Client: The target is UPF0102 protein DBY24_06620, from Bacteroidales: MAKHNLLGVRGEEAAARFLMFRDYSILEQNWRVGHLEVDIIAQKRGLLIFVEVKTLADTNVILPEEHVDEEKREHLIKAAEAYLKIKNLDQQVRFDIISVTGSEPPYEIRHIENAFEVPPTFVGR

The starting nanobody, numbered sequentially along its chain, is: QVQLQESGGGLVQAGGSLRLSCAASAAGFSIDDAGWYRQAPGKERAAAAAAVAGVIYPAADSVKGRFTISRDNAKNTVYLQMNSLKPEDTAVYYCAASGARNFLKKYWGQGTQVTVSS

Predicted structure:
Amino acid sequence: MAKHNLLGVRGEEAAARFLMFRDYSILEQNWRVGHLEVDIIAQKRGLLIFVEVKTLADTNVILPEEHVDEEKREHLIKAAEAYLKIKNLDQQVRFDIISVTGSEPPYEIRHIENAFEVPPTFVGR
Amino acid sequence: QVQLQESGGGLVQAGGSLRLSCAASAAGFSIDDAGWYRQAPGKERAAAAAAVAGVIYPAADSVKGRFTISRDNAKNTVYLQMNSLKPEDTAVYYCAASGARNFLKKYWGQGTQVTVSS
């Protein structure tokens, strides 16, 4: 478990550094309300981006590019709604995945913008 | 205070080359992550190239293969090599850098003008 936790922390830091140099503003890291959690909340050109960070320790393992289970999607959507309400915001939102591969620098970083659709019932603007 | 100083800008003919430099001079600050950005008149500042967590990331297809970021750690300096310059590359070029003390604190230089004539 210590290796997994360390990899996750390094992966989230690398993702935030990557976003910052790609003209995103980092608003929150590890934001929580109740049982809802978002790894990174960022902003770019007025767009509010909720980011799930995936960390992969072994670059020799072939993994599917996008893995967002339905339960995680629902939790991220609920978290976004809560964030908008708590912060009294009405921005458009986007849900992204950043995959960070490698246990040590240099990392391989893949950024999947708009990784899943916002459901029709989402009220964000 | 961390200060970044760009140099190497100027007027150049289309097809030419320039190398921009960005030196950090604050005691105890070493550049770990760096990026080059440009802002043309009337446009938003946009990333041109970055070196983050040991990986080089070109920012836009329009400069792919023409701009290369590099660094000299002994001089605490980051470079942008710009080849095959086009008039649309005319802009103020800024460097930004972060260090290990706080990777989420980005310091900016003053900017250097690059003008590419046809």

Consultant: All structures and binding outcomes here are computed predictions, and none has been measured.

Client: The first variant changes the nanobody's Asp33 to Arg, in CDR1. The aspartate forms a salt bridge with target Arg17 and rests against target Phe21. What happens?

Consultant: The mutation is predicted to impair binding severely, and no reliable pose emerges. Reversing the charge probably turns attraction to target Arg17 into repulsion. The starting nanobody remains the working design.

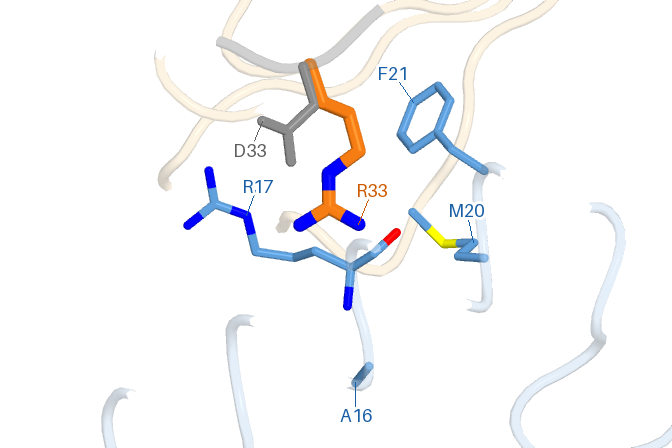
Asp33 to Arg near target Arg17 and Phe21, with the old side chain gray, the new one orange and target residues blue. The close-ups each come from a single predicted structure, whose polar contacts are dashed; only those that persist from model to model count as bonds in the text.

Client: What about Ile31 to Phe with Ser98 to Ala? Ile31 has no consistent target contact, while Ser98, in CDR3, lies against target Phe21.

Consultant: The pair is predicted to impair binding. Its placement is uncertain, so contacts cannot show which mutation is responsible.

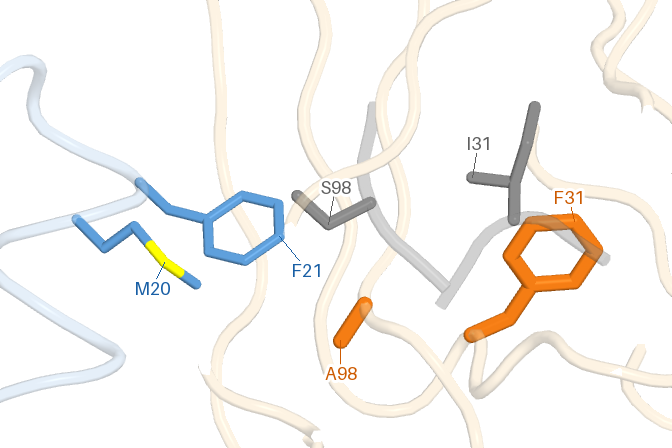
Ser98 to Ala and Ile31 to Phe, with target Met20 and Phe21.

Client: And Ala59 to Trp with Leu104 to Ile? Ala59 grazes target Arg22, and Leu104 packs against target Ala16 and Met20.

Consultant: Predicted binding is impaired. Trp59 packs on target Arg22, and the nanobody's Asp32 gains a salt bridge to target Arg17, but Ile104 only brushes target Met20 and Gln29. Losing leucine's nonpolar fit may outweigh those gains.

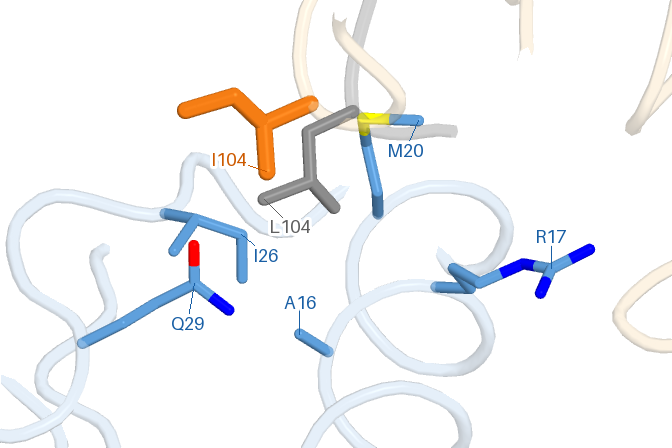
Leu104 to Ile, with target Ala16, Met20 and Gln29.

Client: Suppose we combine Ser98 to Arg with Leu104 to Phe, replacing the residues against target Phe21 and target Ala16 and Met20, respectively?

Consultant: That is predicted to impair binding sharply, leaving no dependable pose. Both replacements are bulkier, and either could crowd the target helix.

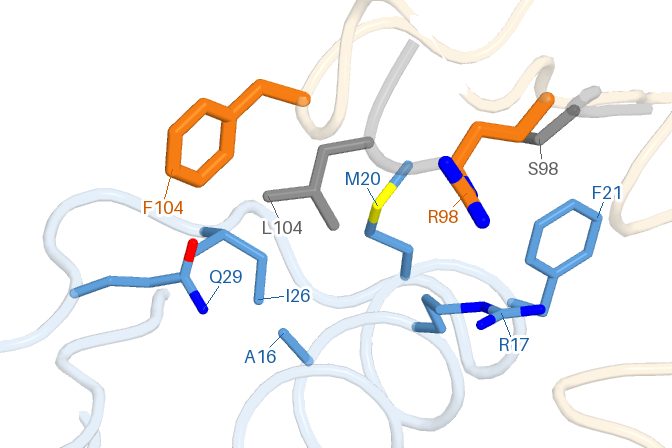
Ser98 to Arg and Leu104 to Phe, with target Ala16, Met20 and Phe21.

Client: How about Phe103 to Tyr alone? This CDR3 ring lies against target Arg17.

Consultant: It is predicted to improve binding, and this variant becomes the working design. Tyr103 keeps that contact, also packs on target Glu13 and hydrogen-bonds to target Gln29. The nanobody's Asp32 also pairs with target Arg17. The added hydroxyl likely suits this polar patch while the ring preserves packing.

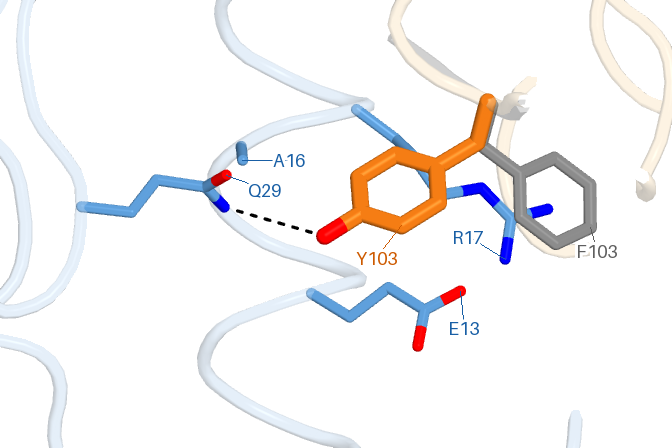
Phe103 to Tyr, with target Glu13, Arg17 and Gln29.

Client: Now Ser98 to Ile with Tyr103 to Trp? The serine touches target Phe21, and the tyrosine has the contacts you just described.

Consultant: Binding is predicted to be greatly impaired, with no trustworthy pose. Isoleucine may be too bulky, or tryptophan may fit poorly where tyrosine hydrogen-bonds.

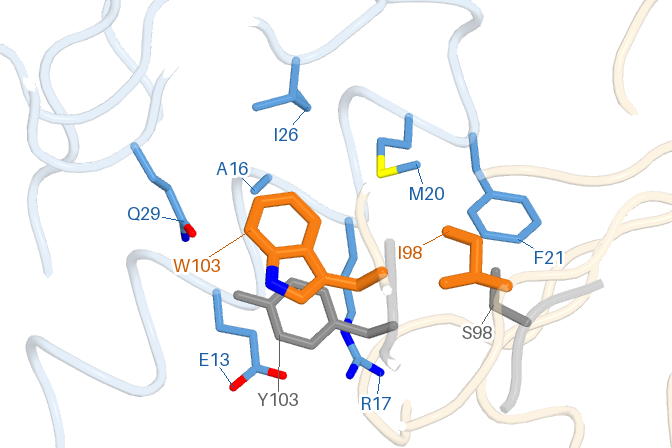
Tyr103 to Trp and Ser98 to Ile, with target Arg17, Phe21 and Gln29.

Client: Ala97, in CDR3, only skims target Phe21. What does Ala97 to Phe do?

Consultant: It is predicted to impair binding heavily. The new ring still hardly reaches target Phe21, while the nanobody's Val55 gains contact with target Ile109. These contacts don't explain the loss.

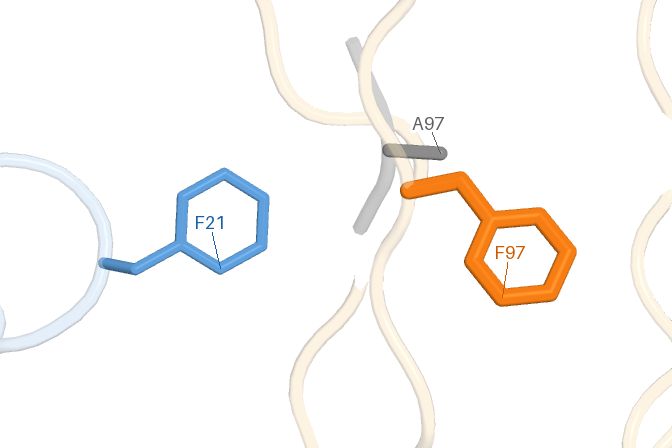
Ala97 to Phe, with target Phe21.

Client: Take Ala53 to Lys with Tyr103 to Met. Ala53, in CDR2, packs on target Tyr107, while Tyr103 meets target Glu13, Arg17 and Gln29.

Consultant: The prediction is strongly impaired binding, without a settled pose. Methionine lacks both ring and hydroxyl, and lysine brings length and charge to a small residue's place. Either could contribute.

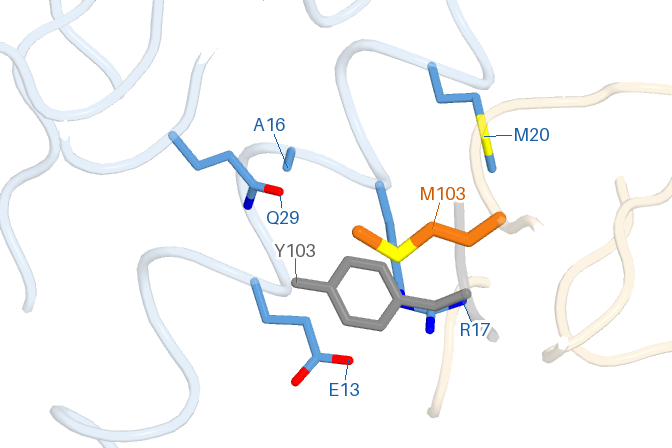
Tyr103 to Met, with target Glu13, Arg17 and Gln29.

Client: What of Gly54 to Ala with Tyr103 to Pro? The glycine just brushes target Pro106, and the tyrosine holds those same three target residues.

Consultant: Together they are predicted to impair binding. Ala54 still only brushes target Pro106, and Pro103 retains just target Arg17. The nanobody's Leu104 picks up target Ala16 and Arg17, but that probably cannot replace tyrosine's wider packing and hydrogen bond.

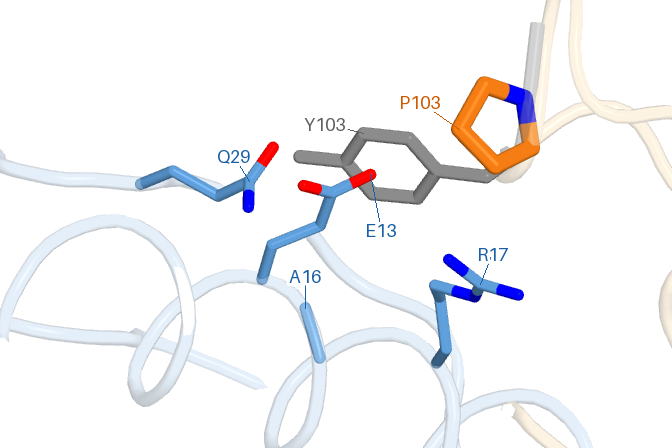
Tyr103 to Pro, with target Glu13, Arg17 and Gln29.

Client: Next is Ile56 to Lys, in CDR2, with Ala100 to Leu, in CDR3. Neither original residue contacts the target consistently.

Consultant: This pair is predicted to improve binding and joins Tyr103 in the working design. Leu100 packs on target Arg17 and Lys56 on target Pro106. The backbones of the nanobody's Lys56 and Gly54 hydrogen-bond to the backbone of target Tyr107. Its Ala53 gains a backbone hydrogen bond to target Arg17 and its Val55 meets target Ile109, although its Asp32 loses the salt bridge. CDR2 seems better seated, but neither mutation can be credited separately.

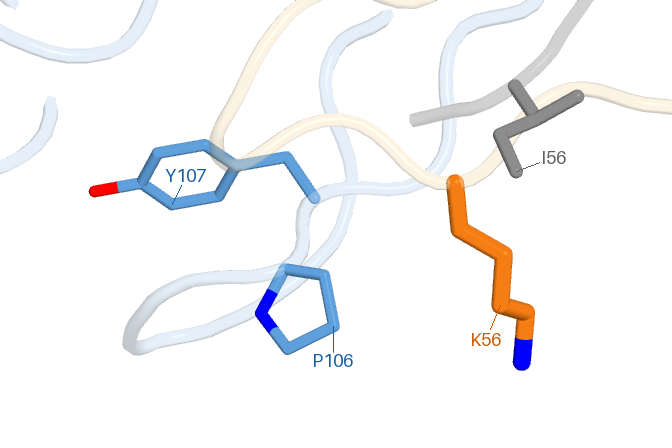
Ile56 to Lys, with target Pro106 and Tyr107.

Client: And Lys56 to Tyr with Pro58 to Gly? The lysine engages target Pro106 and Tyr107, while the proline has no regular contact.

Consultant: Here binding is predicted to be impaired. Neither new residue holds the target steadily. Despite gains elsewhere, the nanobody loses its hydrogen bonds at Ala53, Gly54 and position 56, and Leu100 leaves target Arg17. CDR2 may shift, perhaps helped by glycine's flexibility.

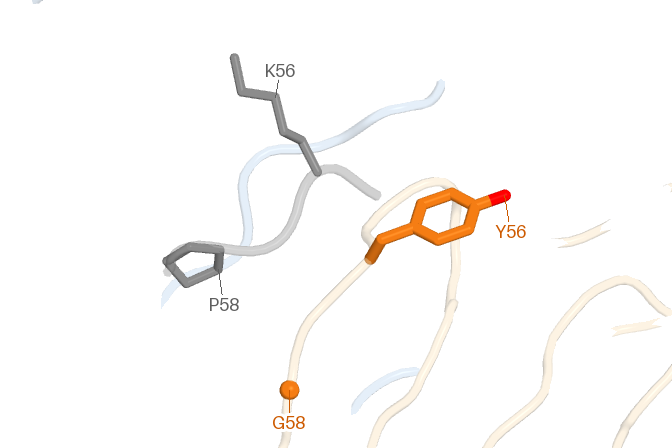
Lys56 to Tyr and Pro58 to Gly, with no target residue near enough to draw.

Client: Consider Gly54 to Glu with Ala97 to Met. Gly54 has its backbone bond to target Tyr107, and Ala97 grazes target Phe21.

Consultant: The combination is predicted to impair binding. Glu54 keeps that bond, forms a salt bridge with target Arg10 and packs on target Pro105. Met97 still only grazes target Phe21. Other contacts appear, but the nanobody's Leu100 loses target Arg17. Since phenylalanine at 97 also fares poorly, bulk there is a plausible culprit.

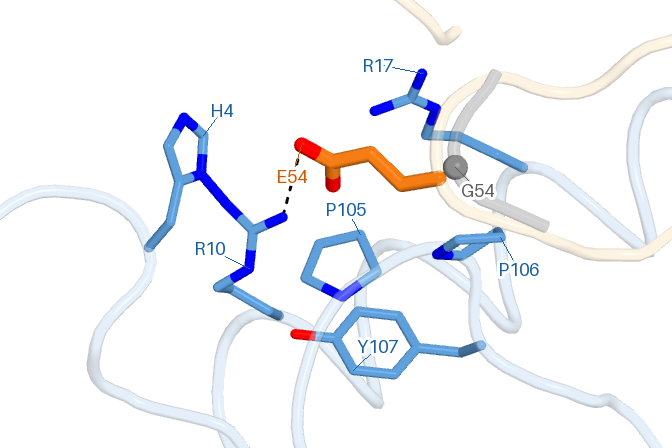
Gly54 to Glu, with target Arg10, Pro105 and Tyr107.

Client: What about Ala34 to Trp with Tyr57 to Met? Ala34 scarcely touches target Phe21, and Tyr57 rests on target Phe18.

Consultant: Improved binding is predicted, so both mutations enter the working design. Trp34 remains marginal to target Phe21, while Met57 packs on target Phe18, Phe21 and Arg22. A flexible, nonpolar chain may settle among these residues more readily than a ring, though tryptophan could contribute indirectly.

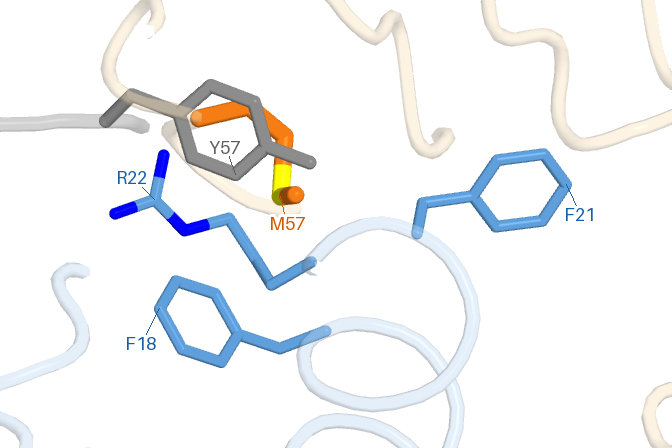
Tyr57 to Met, with target Phe18, Phe21 and Arg22.

Client: Then Gly35 to Leu with Tyr103 to Met? Gly35 lightly touches target Phe21, while Tyr103 packs on target Glu13, Arg17 and Gln29 and hydrogen-bonds to that glutamine.

Consultant: These are predicted to impair binding drastically, and the pose is unreliable. Both variants with Met103 fare badly, which casts suspicion on it, but leucine may also lack room where glycine sits.

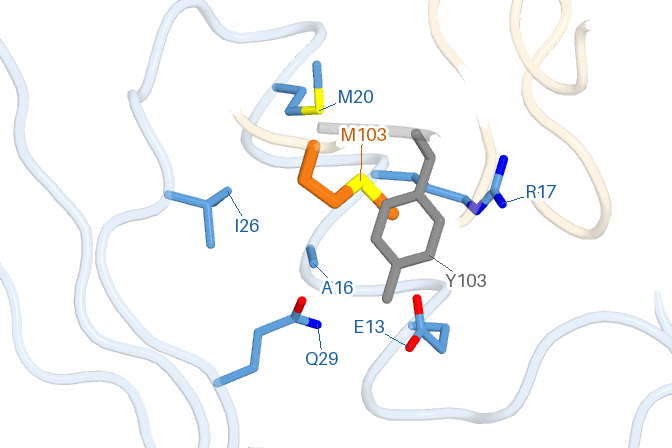
Tyr103 to Met, with target Glu13, Arg17 and Gln29.

Client: And Ala50 to Met? This CDR2 alanine sits against target Phe21.

Consultant: The mutation is predicted to impair binding. Met50 keeps that contact and adds target Arg22, while the nanobody's Tyr37 switches its hydrogen bond from the backbone of target Met20 to that of target Phe21. The larger side chain may nudge the helix out of its preferred position.

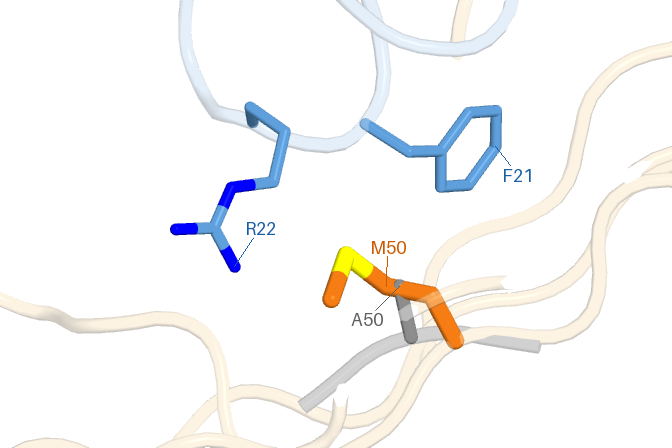
Ala50 to Met, with target Phe21 and Arg22.

Client: Which design comes out best overall?

Consultant: The working design carrying Ala34 to Trp, Ile56 to Lys, Tyr57 to Met, Ala100 to Leu and Phe103 to Tyr. It has a confidently modelled interface and is predicted to improve binding greatly over the start.

Its sequence is: QVQLQESGGGLVQAGGSLRLSCAASAAGFSIDDWGWYRQAPGKERAAAAAAVAGVKMPAADSVKGRFTISRDNAKNTVYLQMNSLKPEDTAVYYCAASGLRNYLKKYWGQGTQVTVSS

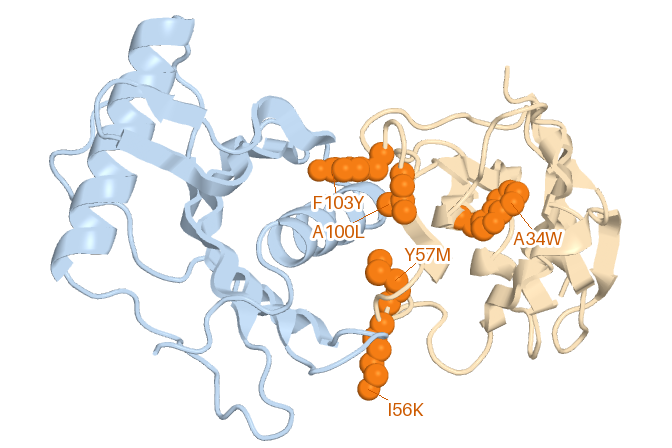
The final complex, with the target pale blue, the nanobody pale orange and the mutated side chains as orange spheres.

Client: So what does this target want from a binder?

Consultant: The predictions favor a close fit around the target helix bearing Arg17, Met20 and Phe21. For target Arg17, that means an acidic residue at nanobody position 33, with Val52, Leu100 and Tyr103 packing alongside. Tyrosine at 103 also supplies a hydrogen bond to target Gln29.

Around target Phe21, they favor compact nanobody residues such as Ala50 and Ser98, together with Tyr37 and a flexible, nonpolar Met57. The nanobody's Leu104 and Lys106 cover target Met20. At the edges, CDR2 residues Gly54 and Lys56 bond to the backbone of target Tyr107, and framework Glu44 pairs with target Arg45.

The predictions argue against arginine at nanobody position 33 and added bulk at 50 or 97. Replacing Gly54, Ser98, Tyr103 or Leu104 also looks unfavorable, though that evidence comes only from paired mutations. An extra contact or salt bridge does not by itself mean better predicted binding.